User: The target is a glycoside hydrolase family 5 protein from an unclassified Wolbachia, possibly just one domain of it.

Target sequence: MSAKSIPENSKMLFWQTGVRKGANVFNRKVDSDLIKAAKEYKIGFIRLAPDKFETTQRDFLLGNADNYPGLISKDLKVLKDVLDAFHQQKIPVVLTMLSLPGSRWKQNNNDKDDLRLWSDQAFQKQAAKFWQDLARELKDHPAIVGYNILNEPHPERLYNTNNSAIHNVEQSRIQKDLFRFYSSMVYSIRRIDLKTPIILDSAGQIKPVKPKRNFLAECIANFMYNFVEKSFLQL

Starting minibinder: MPRPFFFSRNSVAFFENEDGIAFVLPPPPDISEEEIENRVLFAVNFAERLADGRGDDAPMRLVITVRDPDGDAETRRLEFDLERR

Structure prediction before any mutation:
Amino acid sequence: MSAKSIPENSKMLFWQTGVRKGANVFNRKVDSDLIKAAKEYKIGFIRLAPDKFETTQRDFLLGNADNYPGLISKDLKVLKDVLDAFHQQKIPVVLTMLSLPGSRWKQNNNDKDDLRLWSDQAFQKQAAKFWQDLARELKDHPAIVGYNILNEPHPERLYNTNNSAIHNVEQSRIQKDLFRFYSSMVYSIRRIDLKTPIILDSAGQIKPVKPKRNFLAECIANFMYNFVEKSFLQL
Amino acid sequence: MPRPFFFSRNSVAFFENEDGIAFVLPPPPDISEEEIENRVLFAVNFAERLADGRGDDAPMRLVITVRDPDGDAETRRLEFDLERR
């Protein structure tokens, strides 16, 4: 009997096996305190957001979220040094960004929302270019097990700045805008890096909808039912 | 020292290859059934968009995995082939 075995992507294998608890890291120090804490809490990976790494009047890696010029070489080297340090400690890394072109992190934007990414296709093209550039540099880095496109996206803020109730029509449009953005990022990354898992944050204000394909809706209902039954019987 | 925490309840891991794969990251210990379902549905909503937007009619395989954070409990897995229609 011959079974056709597809070689597993080693990065995909990480997500299918072992401990999958993660911890956020916002600084560049990989020291004994961090390693000790990771062991104590059984942390299997680090989610790294490098946006707070020290710079002189620029956005880390991006240079300028108002007009992305290409990866800042000095910052890329700092990032790679940090990734090397985590790899030496055998700690896998999911890389995320708090900022993208047209979506500067609020704390770096005078405490104001930067929502241009959601309303201006030019910034979506710059964000895609940024992720392509970054994926080109990181696709073969042994520490990287995931790209997390954008931390905590808030496309809904285009329509309601005071968090009042969002109408159903706006909900559908907001989800469509988020998914169009994500599709663009996924497509752009996959032209460069075919293997690294891509991690997507959902927006907390966007509710999922029933699947368009009826067979999926039934499969998911059965999946959730069997999940609950098994958990109950183990008590 | 950085404080460890689990991924946001709204985060979904998505992996795509020629077979099409998406998965849900392990939840924190107190996650509700509703939040697990929402993460599964989020992945399905996005996968359907990707499948519908392809320029060919090749199937896109969707894999959803829900797994205990410590890796010791049974994994629940769903696999689908999505077609463009």

The structures and binding outcomes here are all computer predictions, not measurements.

Is the binder predicted to be weaker or stronger with F6Y and F7L?

Reply: Neither, so the starting design stays. In the binder's opening loop, F6 rests against target K21, while Y6 only grazes G22. F7 touches target W15, F45 and V94, and L7 keeps just F45. These loop contacts appear dispensable.

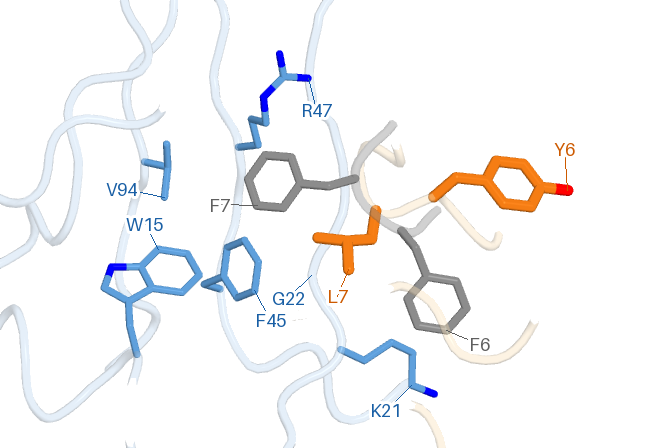
F7L and F6Y near target W15, K21, F45 and V94, with old side chains gray, new ones orange and target residues blue. The close-ups each come from a single predicted structure, whose polar contacts are dashed; a bond that most other predictions lack is treated as absent in the text.

User: Up, down or flat: predicted binding after N45G and R49H?

Reply: Up, making this the best design so far. Both swaps sit in the binder's first helix. H49 preserves the arginine's contacts with target F179, R180 and S183. G45 gives up hydrogen bonds to target Q175 and the V209 backbone. Elsewhere, binder V44 reaches target L216, and binder R76 bonds to the target's F227 backbone. The contacts don't clearly explain the gain, and neither swap can take sole credit.

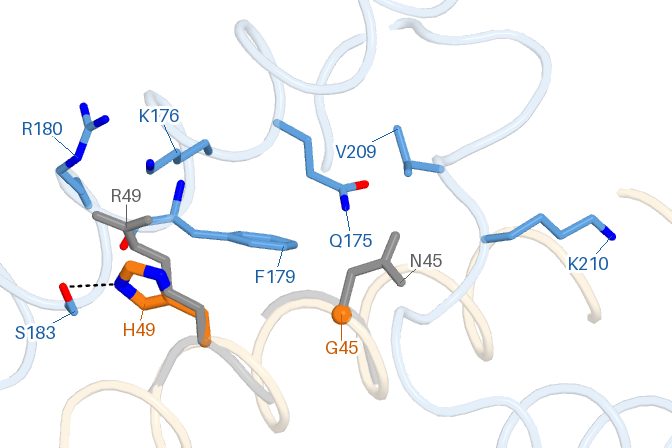
R49H and N45G beside target Q175, F179, R180, S183 and V209.

User: What happens to predicted affinity when F5V and R76L are added?

Reply: It holds steady, and neither is kept. In the opening loop, V5 loses the phenylalanine's backbone bond to target G22 and most of its packing. In the fourth strand, L76 drops a hydrogen bond but still lies against target F223, F227 and K230, suggesting that the arginine's charge is optional.

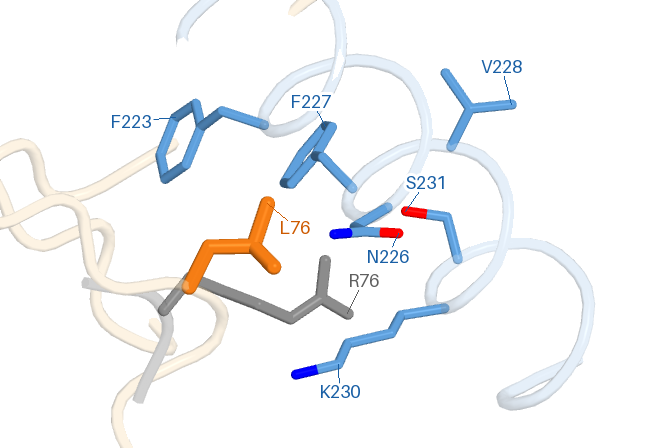
R76L beside target F223, F227 and K230.

User: Weaker or stronger in the model: S8H with F46V?

Reply: Much weaker, so both are dropped. Binder F46, in the first helix, sits among target F179, Y182, S183 and L200. The smaller valine reaches only F179 and L200, and nearby binder H49 loses its hydrogen bonds. Loop position 8 goes from faint contact to nothing lasting. An underfilled hydrophobic patch is the likelier cause, though the swaps aren't separated.

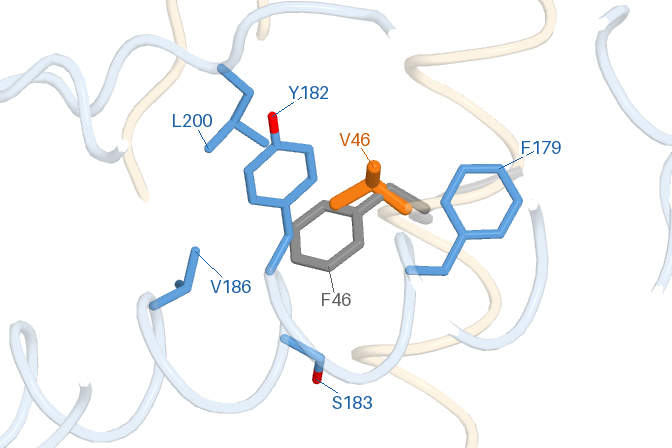
F46V among target F179, Y182, S183 and L200.

User: Is predicted binding up, down or flat after F7Y and E18N?

Reply: Flat, and neither carries forward. Y7 leaves target W15 and F45 for K21 and a backbone bond with G22. In another binder loop, N18 loses the glutamate's faint touch on target K4. Position 7 again seems free to change partners.

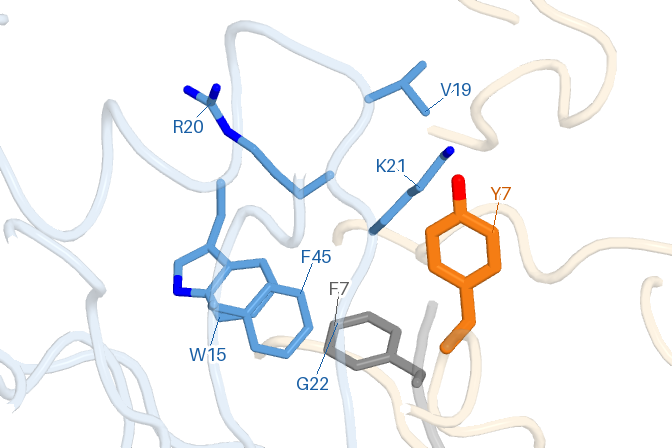
F7Y near target W15, K21, G22 and F45.

User: How does predicted affinity respond to E16D?

Reply: It holds steady, so E16 stays. This glutamate in the binder's first strand forms a salt bridge with target R190. Aspartate keeps the charge but is shorter and only brushes R190, so the bridge itself appears unnecessary.

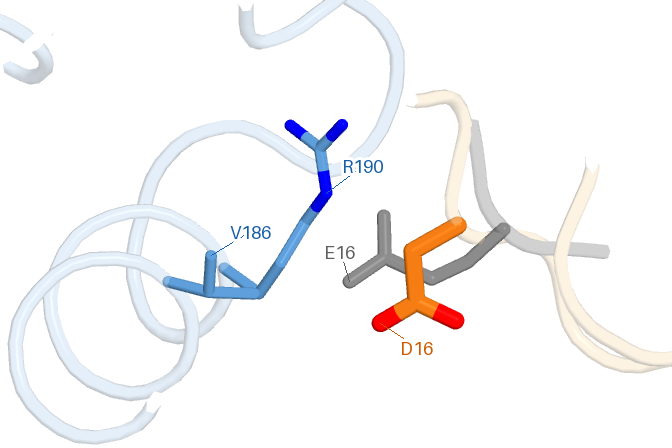
E16D beside target V186 and R190.

User: Does A13V make the modelled binding weaker or stronger?

Reply: Much stronger, and this becomes the best design so far. Binder A13 only skims target I198 and I199, in the stretch where the first strand pairs with a target strand. Valine nestles against target W15 and I199. Its branched, nonpolar side chain suits a strand and probably fills space that alanine leaves empty.

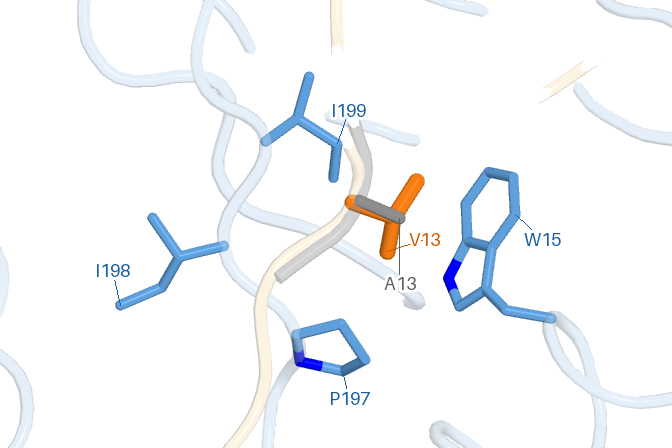
A13V beside target W15, I198 and I199.

User: Up, down or flat for predicted binding with V12A?

Reply: Down, so V12 stays. Both residues make the first strand's backbone hydrogen bond with target L200, but only valine also presses its side chain against that leucine. The pairing seems to benefit from hydrophobic packing alongside it.

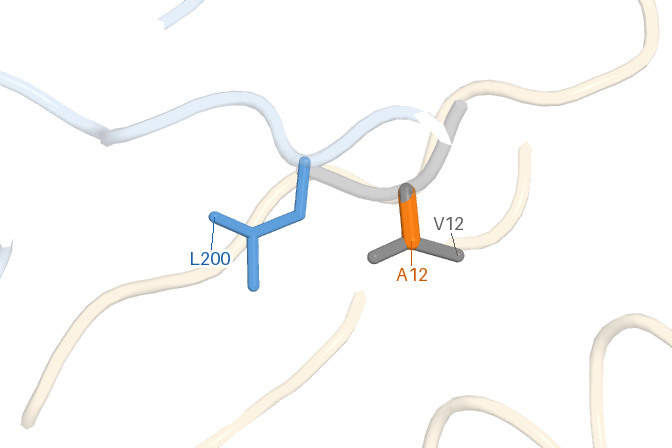
V12A beside target L200.

User: What happens to computed affinity with R76Q?

Reply: It holds steady, and R76 remains. Glutamine keeps the fourth strand's contact with target F223 and F227, and trades a hydrogen bond to the N226 backbone for one to S231. As with leucine, covering the two rings may be enough.

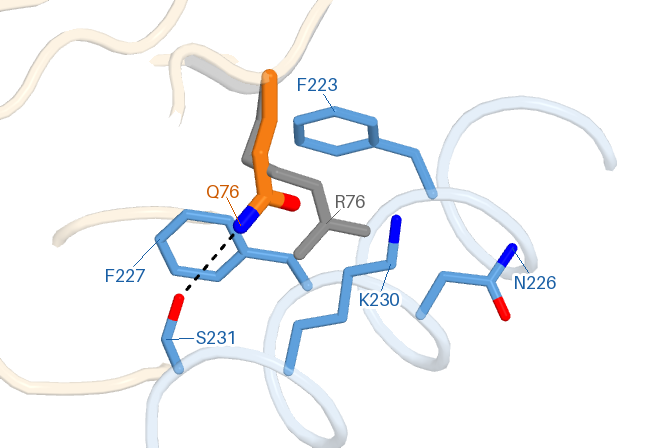
R76Q near target F223, N226, F227 and S231.

User: Is the binder expected to be weaker or stronger with N10H?

Reply: Neither, so N10 stays. Just before the first strand, both residues bond to target S202 through their backbone, which may be why the side chain matters little. Histidine adds contact with target G204 to no evident benefit.

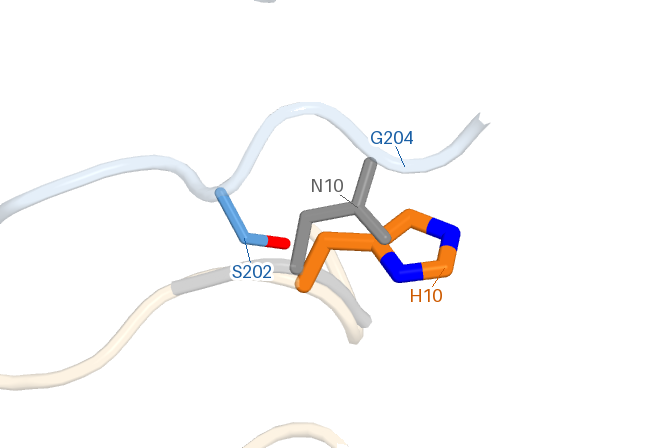
N10H beside target S202 and G204.

User: Does predicted binding go up, down or stay flat after F6W and L78E?

Reply: Down, and both are discarded. In the opening loop, F6 skims target G22 and N24, whereas W6 leans on K21. In the fourth strand, E78 touches target F223 as leucine does, but brings a charge to a nonpolar ring. That mismatch could be the cost, although binder F15, L41 and F42 also lose contacts, and neither swap appears alone.

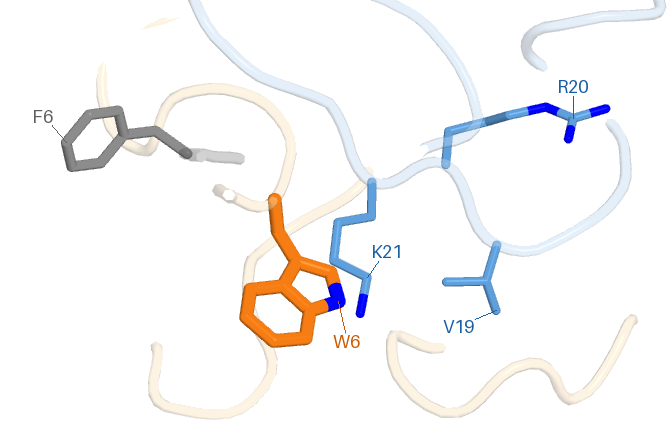
F6W near target V19, R20 and K21, with the old binder laid onto the new pose.

User: What happens to predicted affinity when E16K is introduced?

Reply: It falls, so E16 is retained. The salt bridge to target R190 gives way to a hydrogen bond from the binder's backbone, and neighboring binder F15 loses target Q16 and P197. Since aspartate also lacks the bridge yet is tolerated, the likelier problem is replacing a negative charge with a positive one beside the arginine.

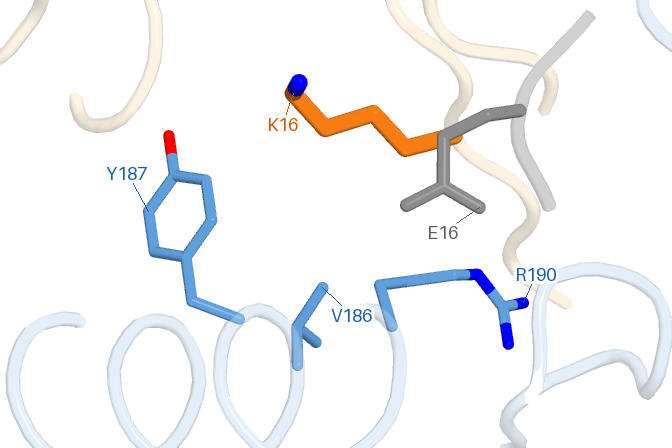
E16K near target V186, Y187 and R190.

User: Weaker or stronger, by prediction: F6A with I36R?

Reply: Weaker, and neither is kept. A6 makes more contact than F6, tucking against target G22, A23, F45 and R47. In the first helix, binder I36 lies against target M224 and F227, while R36 keeps only F227. A charge on that greasy surface is a plausible cause, but the pair leaves it uncertain.

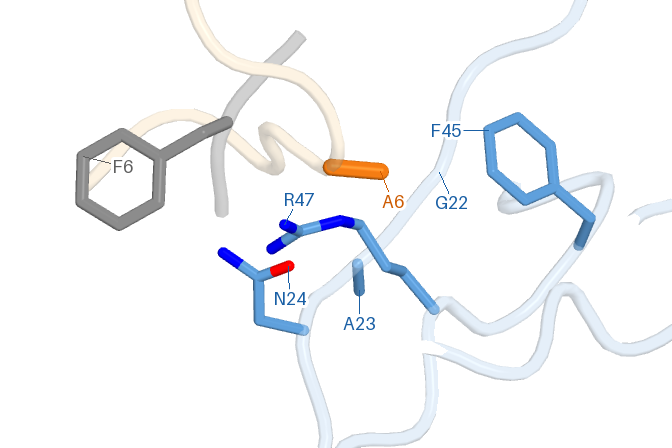
F6A among target G22, A23, F45 and R47.

User: Up, down or flat: modelled binding after V13I and E16I?

Reply: Sharply down, so both first-strand swaps are dropped. I13 touches target W15 and I199, just as valine does. I16 trades the R190 salt bridge for a backbone bond and contact with target V186. Between them, binder F14 loses its packing against target V186 and I198. The pair may unseat the strand, through extra bulk at 13, lost charge at 16, or both.

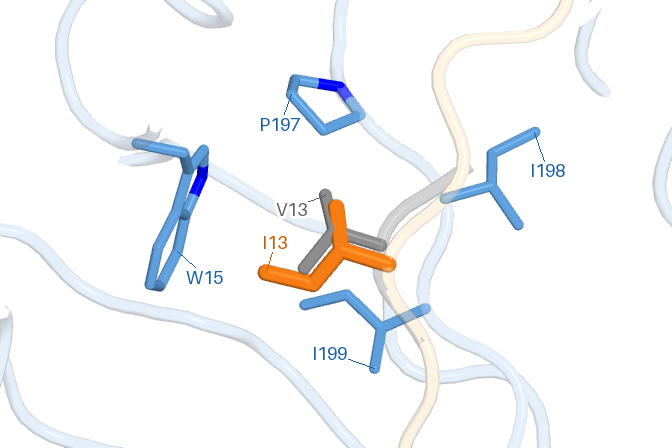
V13I beside target W15, I198 and I199.

User: What becomes of predicted affinity with F6S and F80A?

Reply: It holds steady, and neither is adopted. S6 forms backbone and side-chain hydrogen bonds with target N24, which F6 only brushes. In the fourth strand, A80 gives up most of the phenylalanine's contact with target L216, while binder L78 picks up target I220. Either these changes matter little or they offset each other.

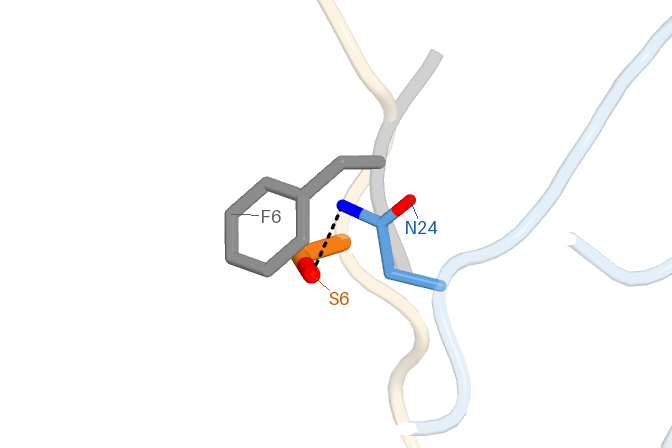
F6S beside target N24.

User: Which design comes out best overall?

Reply: The one carrying A13V, N45G and R49H. It is predicted to bind much more strongly than the starting design, and the model is confident in its interface.

Final sequence: MPRPFFFSRNSVVFFENEDGIAFVLPPPPDISEEEIENRVLFAVGFAEHLADGRGDDAPMRLVITVRDPDGDAETRRLEFDLERR

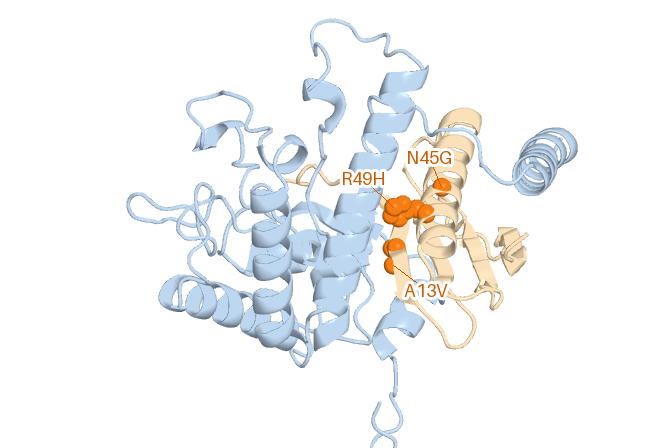
The whole final complex, with the target pale blue, the binder pale orange and side chains that differ from the start as orange spheres.

User: What does this target want from a binder?

Reply: The predictions favor a strand paired with the target's I198 to S202 stretch and backed by hydrophobic side chains. Valine at binder positions 12 and 13 has the clearest support, covering target L200, W15 and I199. Binder F14 adds an aromatic ring alongside, and position 16 does best with an acidic residue near target R190.

On the first helix, they favor a large aromatic at 46 against target F179 and Y182, a nonpolar residue at 36 against M224 and F227, and G45 together with H49, though all this evidence comes from paired swaps. Binder E48 and D52 form salt bridges near target R213, but their importance is untested. In the fourth strand, binder position 76 accepts varied side chains that cover target F223 and F227, and much of the opening loop looks permissive.

The predictions argue against alanine at binder position 12 or 13 and lysine at 16. With less certainty, they also disfavor shrinking F46, placing charges at 36 or 78, and combining isoleucines at 13 and 16.